Design review of an antibody Fv against a DUF465 domain-containing protein

The binder covers two helical stretches, and the loop that joins them, on a DUF465 domain-containing protein from Alphaproteobacteria. The surface is rich in acidic side chains, with a few arginines and hydrophobic residues among them.

Target sequence: MDEKSEQQARLAELKDQHRSLDDAIADMKAAPGDSLLEIQRLKKEKLSLRDGITRLEAILFPDIIA

Starting Fv: VH: QVQLQQSGAEVKKPGSSVKVSCKASGGSLYRLAYSWVRQAPGQGLEWMGGIDLIRGTTNYAQKFQGRVTITADESTSTAYMELSSLRSEDTAVYYCAQWFPMLYRMEYWGKGTLVTVSS VL: SYVLTQPPSASGTPGQRVAISCSGSNSNGGKLLIHWYQQLPGAAPKLLIYSHRRRASGVPDRFSGSNSGTSASLAISRLQSEDEADYYCAAADISRDTLVFGGGTKVTVL

Predicted complex (target, then binder):
């Protein structure tokens, strides 16, 4: 697998993880009980994933950044 | 599909250590996060800990803190679990899994490695 | 320490519905994220349900999960002989960075 294909696969993986965190946050908000700290933790992890997604998109699609 | 190849069964004496390996193949970059779960004969599942090479973090269950070391080698797609100061109650099947560490979700599991601790 | 309690066994005949409870030892059940694993005889565990109610890829829709406070439930509708297995709930305590398994439930298909 060449470097571009590996970066595209990694980008897809990070997007899937970000989507999984969105789903988990929604499920915790819908569940009974207080999950505020857990939701805040997952939102922090989402921001970290978004930073990684942004960096890979800049590598793969550099003229969008200009 | 991801496949996890674990090292073979081991027989160990009390007081010694064991290091079990888990090699991932057939997948992509999510091979950078591994978890270990054990199961004593006739008993339930017990989470031991996990590693996330993407985030550079390692967690251990409190019961195993100080006795377990989990590492991984990104270049060989291999995770390792070392358990020290073995006792007879450590006799179990040790499973590796690729996991989503932020949600503690074990997605793909190895076949297990039997470790027997006896004198 | 946190404890998850499951019934040790459950049984049904083909076509019936079987439900398995998973109860926590504290009142903060909303803080926990529940996953379910199936372990067929002689096999490694397999992810069945994640995040309370979401089915893993390839899992038939006769498996469903739910959650209510400190308690979660796995239901198997249209029970089939291949469903004979051990079922484990697992609680992810995200704020404490830990995971706990329930004791497991052996489902027998009569």

Every structure and binding outcome here is a computed prediction rather than a measurement. Numbering runs sequentially along each chain and follows no antibody scheme. Binder residues are marked VH or VL, and unmarked residues belong to the target.

At the start, CDR-H3 lies against Q17, S20, L21, A24, L42 and E45. The VL loops meet D23, D27, M28, E38, R41 and L42, while CDR-H1 reaches E13. Each mutant is built on, and compared with, the best design so far, called the reference.

(1) Modelling VH L103G suggests much poorer binding. In the reference, this CDR-H3 leucine rests against S20, L21, A24 and L42, spanning both helical stretches. Glycine leaves no side chain to cover that largely hydrophobic patch and makes the loop more flexible, either of which could explain why the mutant cannot be placed reliably on the target.

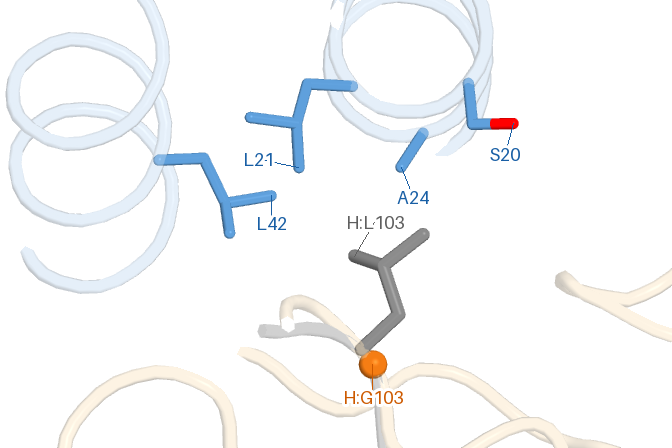
VH L103G overlaid on the reference pose near S20, L21, A24 and L42, with the old side chain gray, the new one orange and target residues blue. The close-ups each come from a single predicted structure, whose polar contacts are dashed; some don't hold up in repeat predictions, and the text doesn't count them.

(2) Against the reference, the mutant with VH L29Q, VL L33N and VL D93E has a looser predicted hold. VH L29 has no lasting target contact, VL L33 grazes A24 and M28, and VL D93 sits near the like charge of E38. Two leucines turn polar, and the longer acid could bring its charge closer to E38. The mutant's pose is uncertain, however, and no single swap can be blamed.

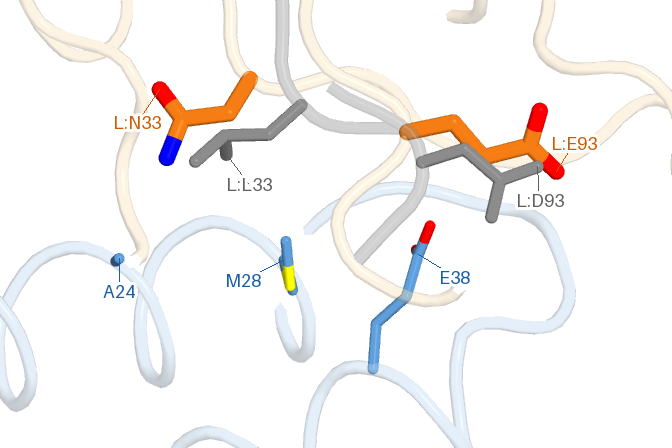
VL L33N and VL D93E with the target's A24, M28 and E38.

(3) The combination of VH L32F, VH R55S and VL I94R is predicted to be about equivalent to the reference. VH F32 lies against R10 and E13, where leucine only brushed R10, but VH S55 gives up the salt bridge to E45. VL R94 trades isoleucine's contacts with M28 and L42 for a salt bridge to E38, while sitting against the like-charged R41. Gains and losses may cancel, and the swaps are not kept.

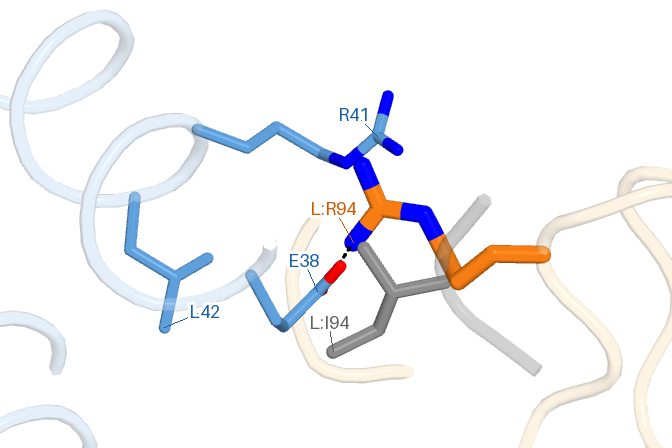
VL I94R near E38, R41 and L42, with the old binder overlaid on the new pose.

(4) The binder is altered by VL G30A, and its modelled grip stays much as it was. This CDR-L1 glycine skims M28 and the target loop from P32 to S35. Alanine touches the loop just as lightly, so there appears to be room for a methyl group but little use for one.

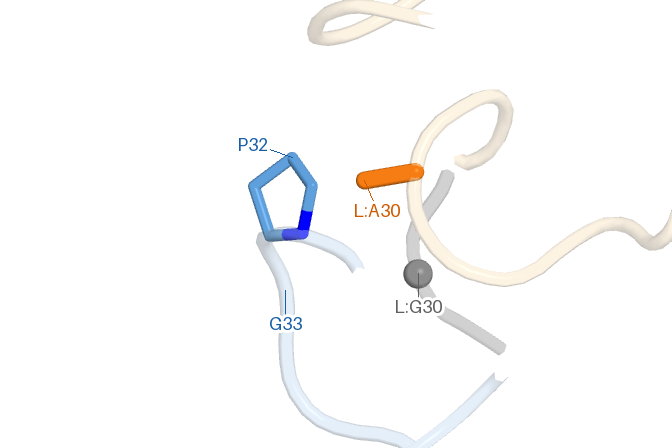
VL G30A beside the target's P32 and G33.

(5) VH L29W makes for an essentially unchanged binder in the prediction. Tryptophan reaches from CDR-H1 to E13, which the leucine does not steadily touch. A large ring against a charged, probably exposed side chain may bury too little hydrophobic surface to matter. The starting design remains the reference.

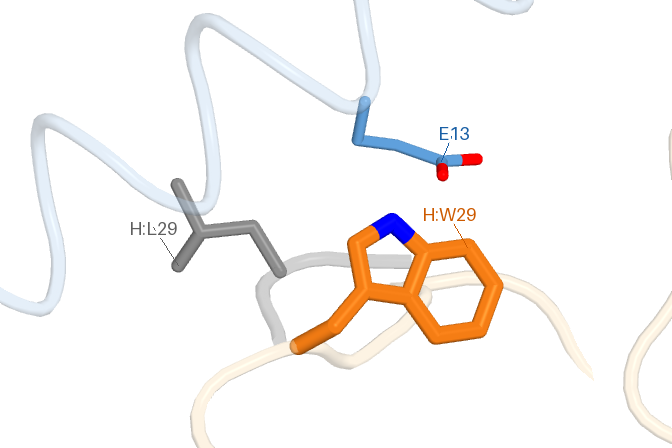
VH L29W near E13, with the old binder overlaid on the new pose.

(6) Modelling VH R55H, VH W99D and VH R105D together suggests far poorer binding. In the reference, VH R55 forms a salt bridge with E45, VH W99 makes no regular target contact, and VH R105 grazes S20. The mutant has no dependable pose. Removing two arginines and adding two aspartates plausibly suits an acidic surface badly, though disruption of CDR-H3 is also possible and the swaps cannot be separated here.

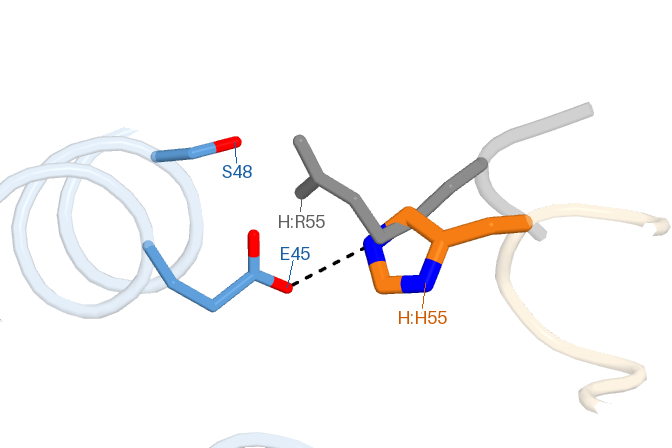
VH R55H with the target's E45 and S48.

(7) With VH R105G alone, the computed hold is far looser than the reference's, and the pose is again unresolved. The arginine's slight contact with S20 does not explain so large a loss. It may support the shape of CDR-H3 or supply useful positive charge near an acidic helix. Losing it could also account for much of the previous result.

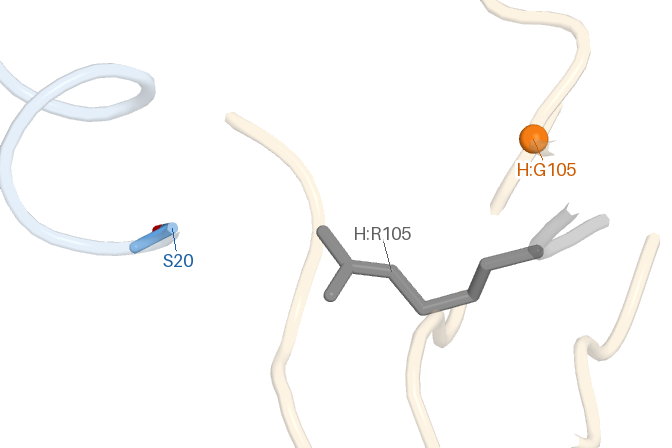
VH R105G beside the target's S20.

(8) VH L103H comes out worse than the reference in the prediction. Histidine offers bulk where leucine meets S20, L21, A24 and L42, but no convincing pose emerges. Its flat, polar ring is probably a poor substitute for an aliphatic side chain, which suggests that filling the space is not enough.

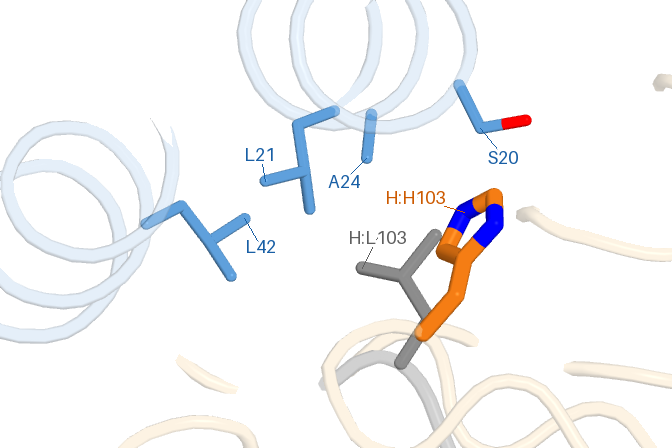
VH L103H overlaid on the reference pose near S20, L21, A24 and L42.

(9) The swap VH L103N greatly loosens the predicted grip, and the binder's position becomes uncertain. Asparagine is close to leucine in shape, but its amide needs hydrogen-bond partners that the side chains of L21, A24 and L42 cannot provide. With glycine and histidine, this points to a need for hydrophobic bulk at VH 103.

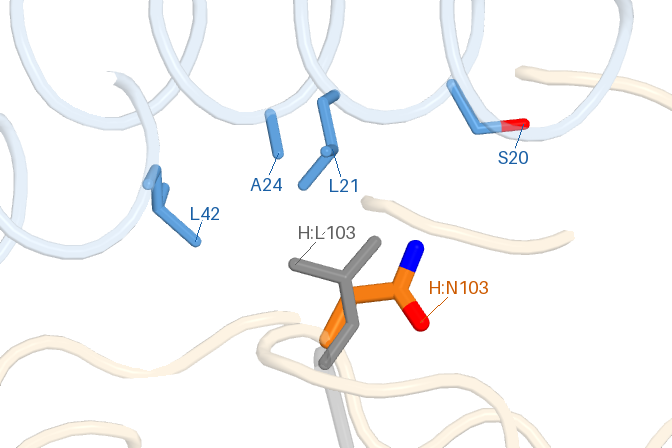
VH L103N with the target's S20, L21, A24 and L42.

(10) VH F100R makes for a better predicted binder. The CDR-H3 phenylalanine lies against Q17, S20 and L21, whereas arginine forms a salt bridge with D16 and a hydrogen bond to S20, still resting against the latter. This polar, acidic part of the helix seems to suit a long cation better than a ring. Elsewhere, VH Y30 gains hydrogen bonds to E13 and D16, VH I54 meets L14, and VL R53 loses its salt bridge to D27. This mutant becomes the reference.

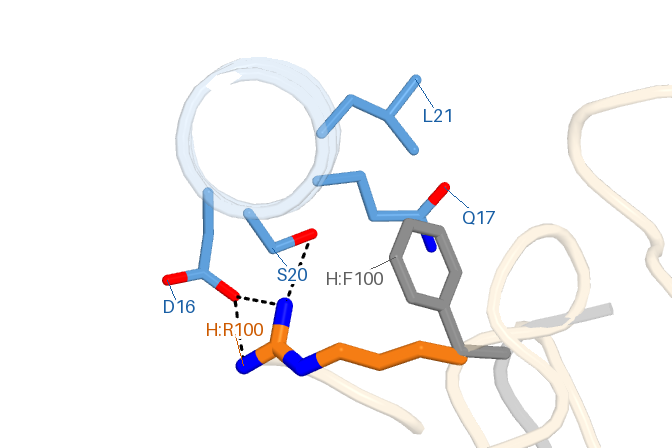
VH F100R with the target's D16, Q17, S20 and L21.

(11) Modelling VL S95G suggests little change in binding. The CDR-L3 serine touches and hydrogen-bonds to E38, while glycine only brushes E38 and R41. The VH Y30 hydrogen bonds also disappear, as does a backbone bond from VL G30 to P32. These polar contacts may contribute little, perhaps because water competes for them. Serine stays.

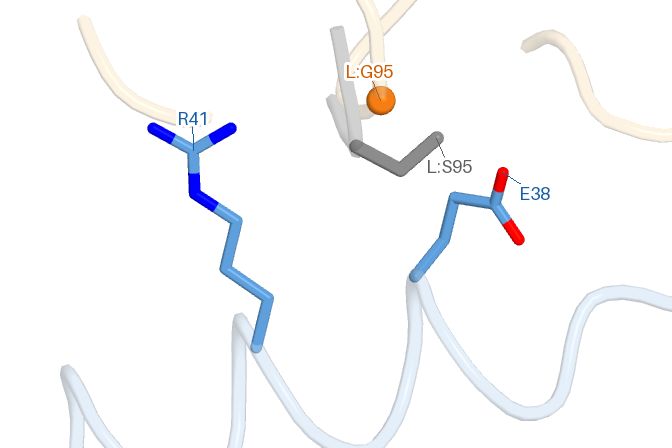
VL S95G near the target's E38 and R41.

(12) Next to the reference, VL I94L has a predicted hold that is neither clearly firmer nor looser. Isoleucine sits against R41 and L42. Leucine shifts to E38 but keeps the backbone hydrogen bond to R41, and VH M102 picks up L49. This CDR-L3 position appears to accept either branching pattern, and the swap is not kept.

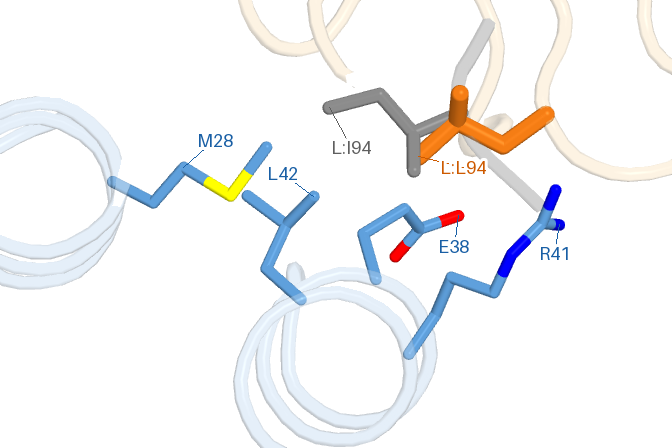
VL I94L with the target's M28, E38, R41 and L42.

(13) VL G29T is computed to bind better than the reference. The glycine's backbone hydrogen bond to D34 is lost, and threonine makes no lasting target contact. VL G30 also loses its bond to P32, while VL I94 gains contact with E38. These changes do not explain the improvement, though threonine may restrict CDR-L1 to a more useful shape. The swap is carried forward in the new reference.

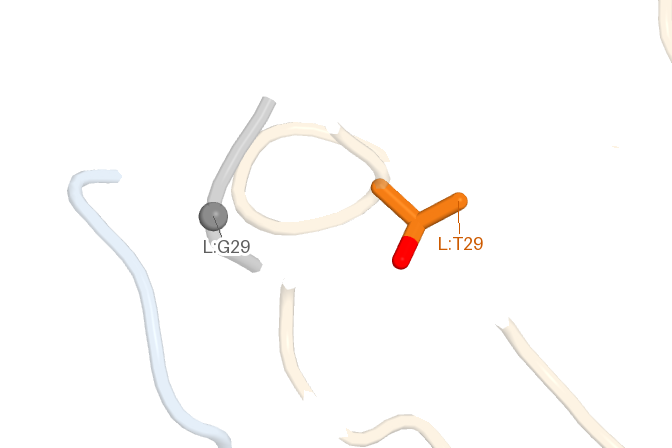
VL G29T, with the old binder overlaid on the new pose and no target residue close enough to draw.

(14) Introducing VH L103I leaves the modelled grip about as it was. Of leucine's partners S20, L21, A24 and L42, isoleucine keeps close contact only with L42, and VL K31 gains a salt bridge to D34. Unlike glycine, histidine and asparagine, isoleucine preserves aliphatic bulk, which seems to matter more than the exact fit. The reference keeps leucine.

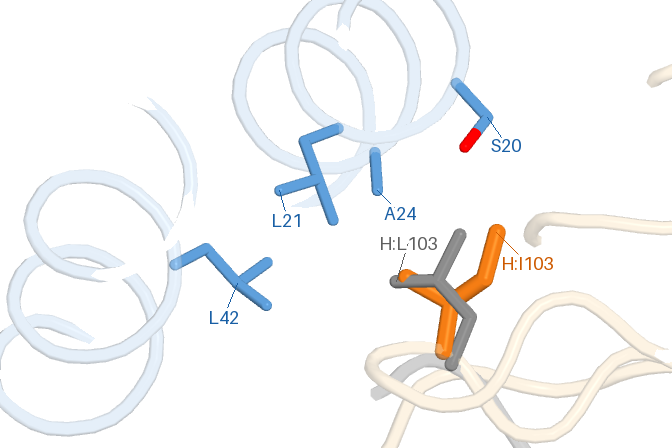
VH L103I with the target's S20, L21, A24 and L42.

(15) VH L29I makes for a binder of much the same predicted strength. In the current reference the leucine rests against E13, and isoleucine does likewise. As with tryptophan earlier, the shape of the hydrophobic side chain seems to matter little here, and the swap is dropped.

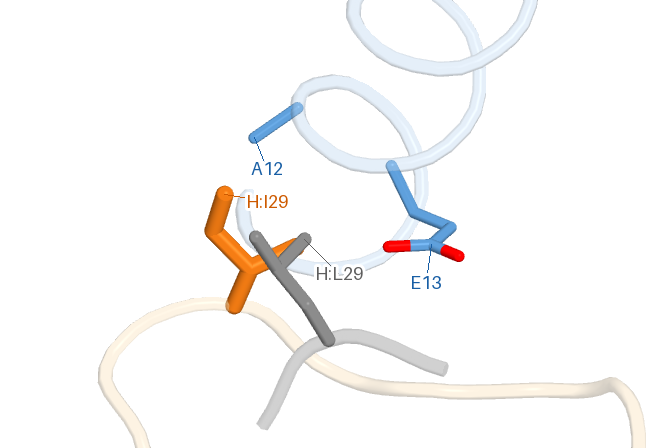
VH L29I near the target's A12 and E13.

(16) Modelling VH Y30I, VH L103I and VL S95N together suggests roughly unchanged binding. VH I30 exchanges hydrogen bonds to E13 and D16 for contacts with M1 and A9, and VH I103 only skims the patch that leucine covers. VL N95 keeps a hydrogen bond to E38 and reaches L37, but lacks serine's backbone bond to R41. The contacts rearrange without clear benefit, so the reference stands.

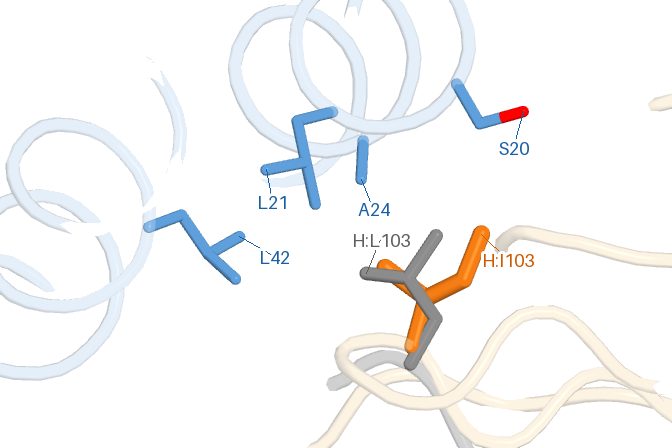
VH L103I, one of this mutant's swaps, with S20, L21, A24 and L42.

(17) With VH Y30I alone, the predicted hold is about as firm as the reference's. Isoleucine merely grazes E13, giving up both the backbone hydrogen bond to that residue and tyrosine's bond to D16. This agrees with mutant 11 in suggesting that those bonds are dispensable. The reference is unchanged.

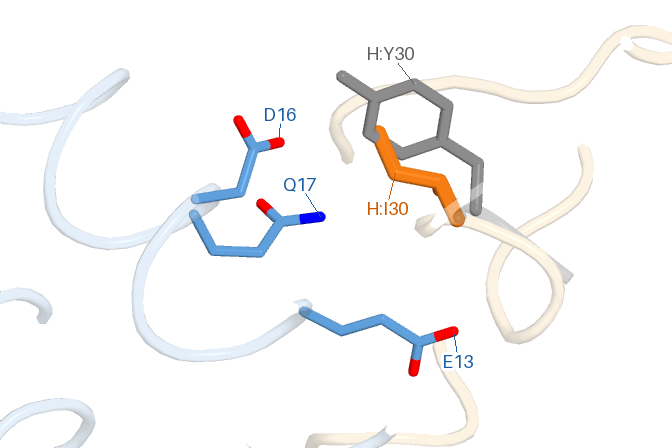
VH Y30I near the target's E13, D16 and Q17.

(18) The set of VH Y30I, VH W99Q and VL S95N is predicted to be better than the reference. VH I30 keeps the backbone bond to E13 but loses the bond to D16, and VL N95 reproduces serine's contacts with E38 and R41. Neither tryptophan nor glutamine at VH 99 steadily touches the target. VH P101 gains a backbone hydrogen bond to Q17, yet salt bridges from VH R55 to E45 and VH E74 to R10 vanish, and VH L103 leaves L42. The contacts offer no clear explanation. An indirect effect of VH W99Q on CDR-H3 is plausible, but that swap is never tested alone. All three are kept.

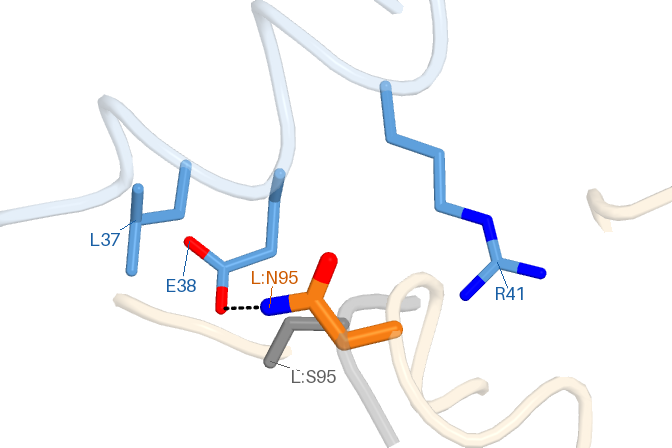
VL S95N with the target's L37, E38 and R41.

Mutant 18 is the best design overall, carrying VH Y30I, W99Q and F100R along with VL G29T and S95N. Its interface is modelled with confidence, and its predicted binding is far better than that of the start.

Final Fv: VH: QVQLQQSGAEVKKPGSSVKVSCKASGGSLIRLAYSWVRQAPGQGLEWMGGIDLIRGTTNYAQKFQGRVTITADESTSTAYMELSSLRSEDTAVYYCAQQRPMLYRMEYWGKGTLVTVSS VL: SYVLTQPPSASGTPGQRVAISCSGSNSNTGKLLIHWYQQLPGAAPKLLIYSHRRRASGVPDRFSGSNSGTSASLAISRLQSEDEADYYCAAADINRDTLVFGGGTKVTVL

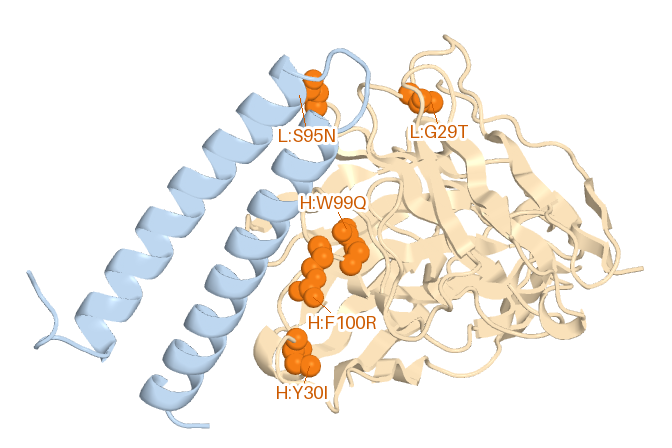
The final complex, with the target pale blue, the binder pale orange and side chains that differ from the start shown as orange spheres.

For this target, the predictions favor a hydrophobic center surrounded by basic and polar side chains. VH 103 needs aliphatic bulk, leucine or isoleucine, over L21 and A24. Arginine is preferred to phenylalanine at VH 100, where it reaches D16. Arginine is also worth keeping at VH 105, which hydrogen-bonds to S20 in the final model.

Other contacts in that model follow the same pattern, although their individual value is not established. VH R31 pairs with E6 and E13, VL R54 with D27, and VL K31 with D34. VH M102 and VL I94 cover R41 and L42, and VL N95 hydrogen-bonds to E38.

The predictions also favor threonine over glycine at VL 29, and the final three swaps as a set, so positions without direct contacts deserve attention. The single swaps at VH 29, VH 30, VL 30, VL 94 and VL 95 make little difference. The changes to avoid are glycine or polar residues at VH 103, glycine at VH 105 and, more tentatively, a shift toward negative charge in CDR-H3.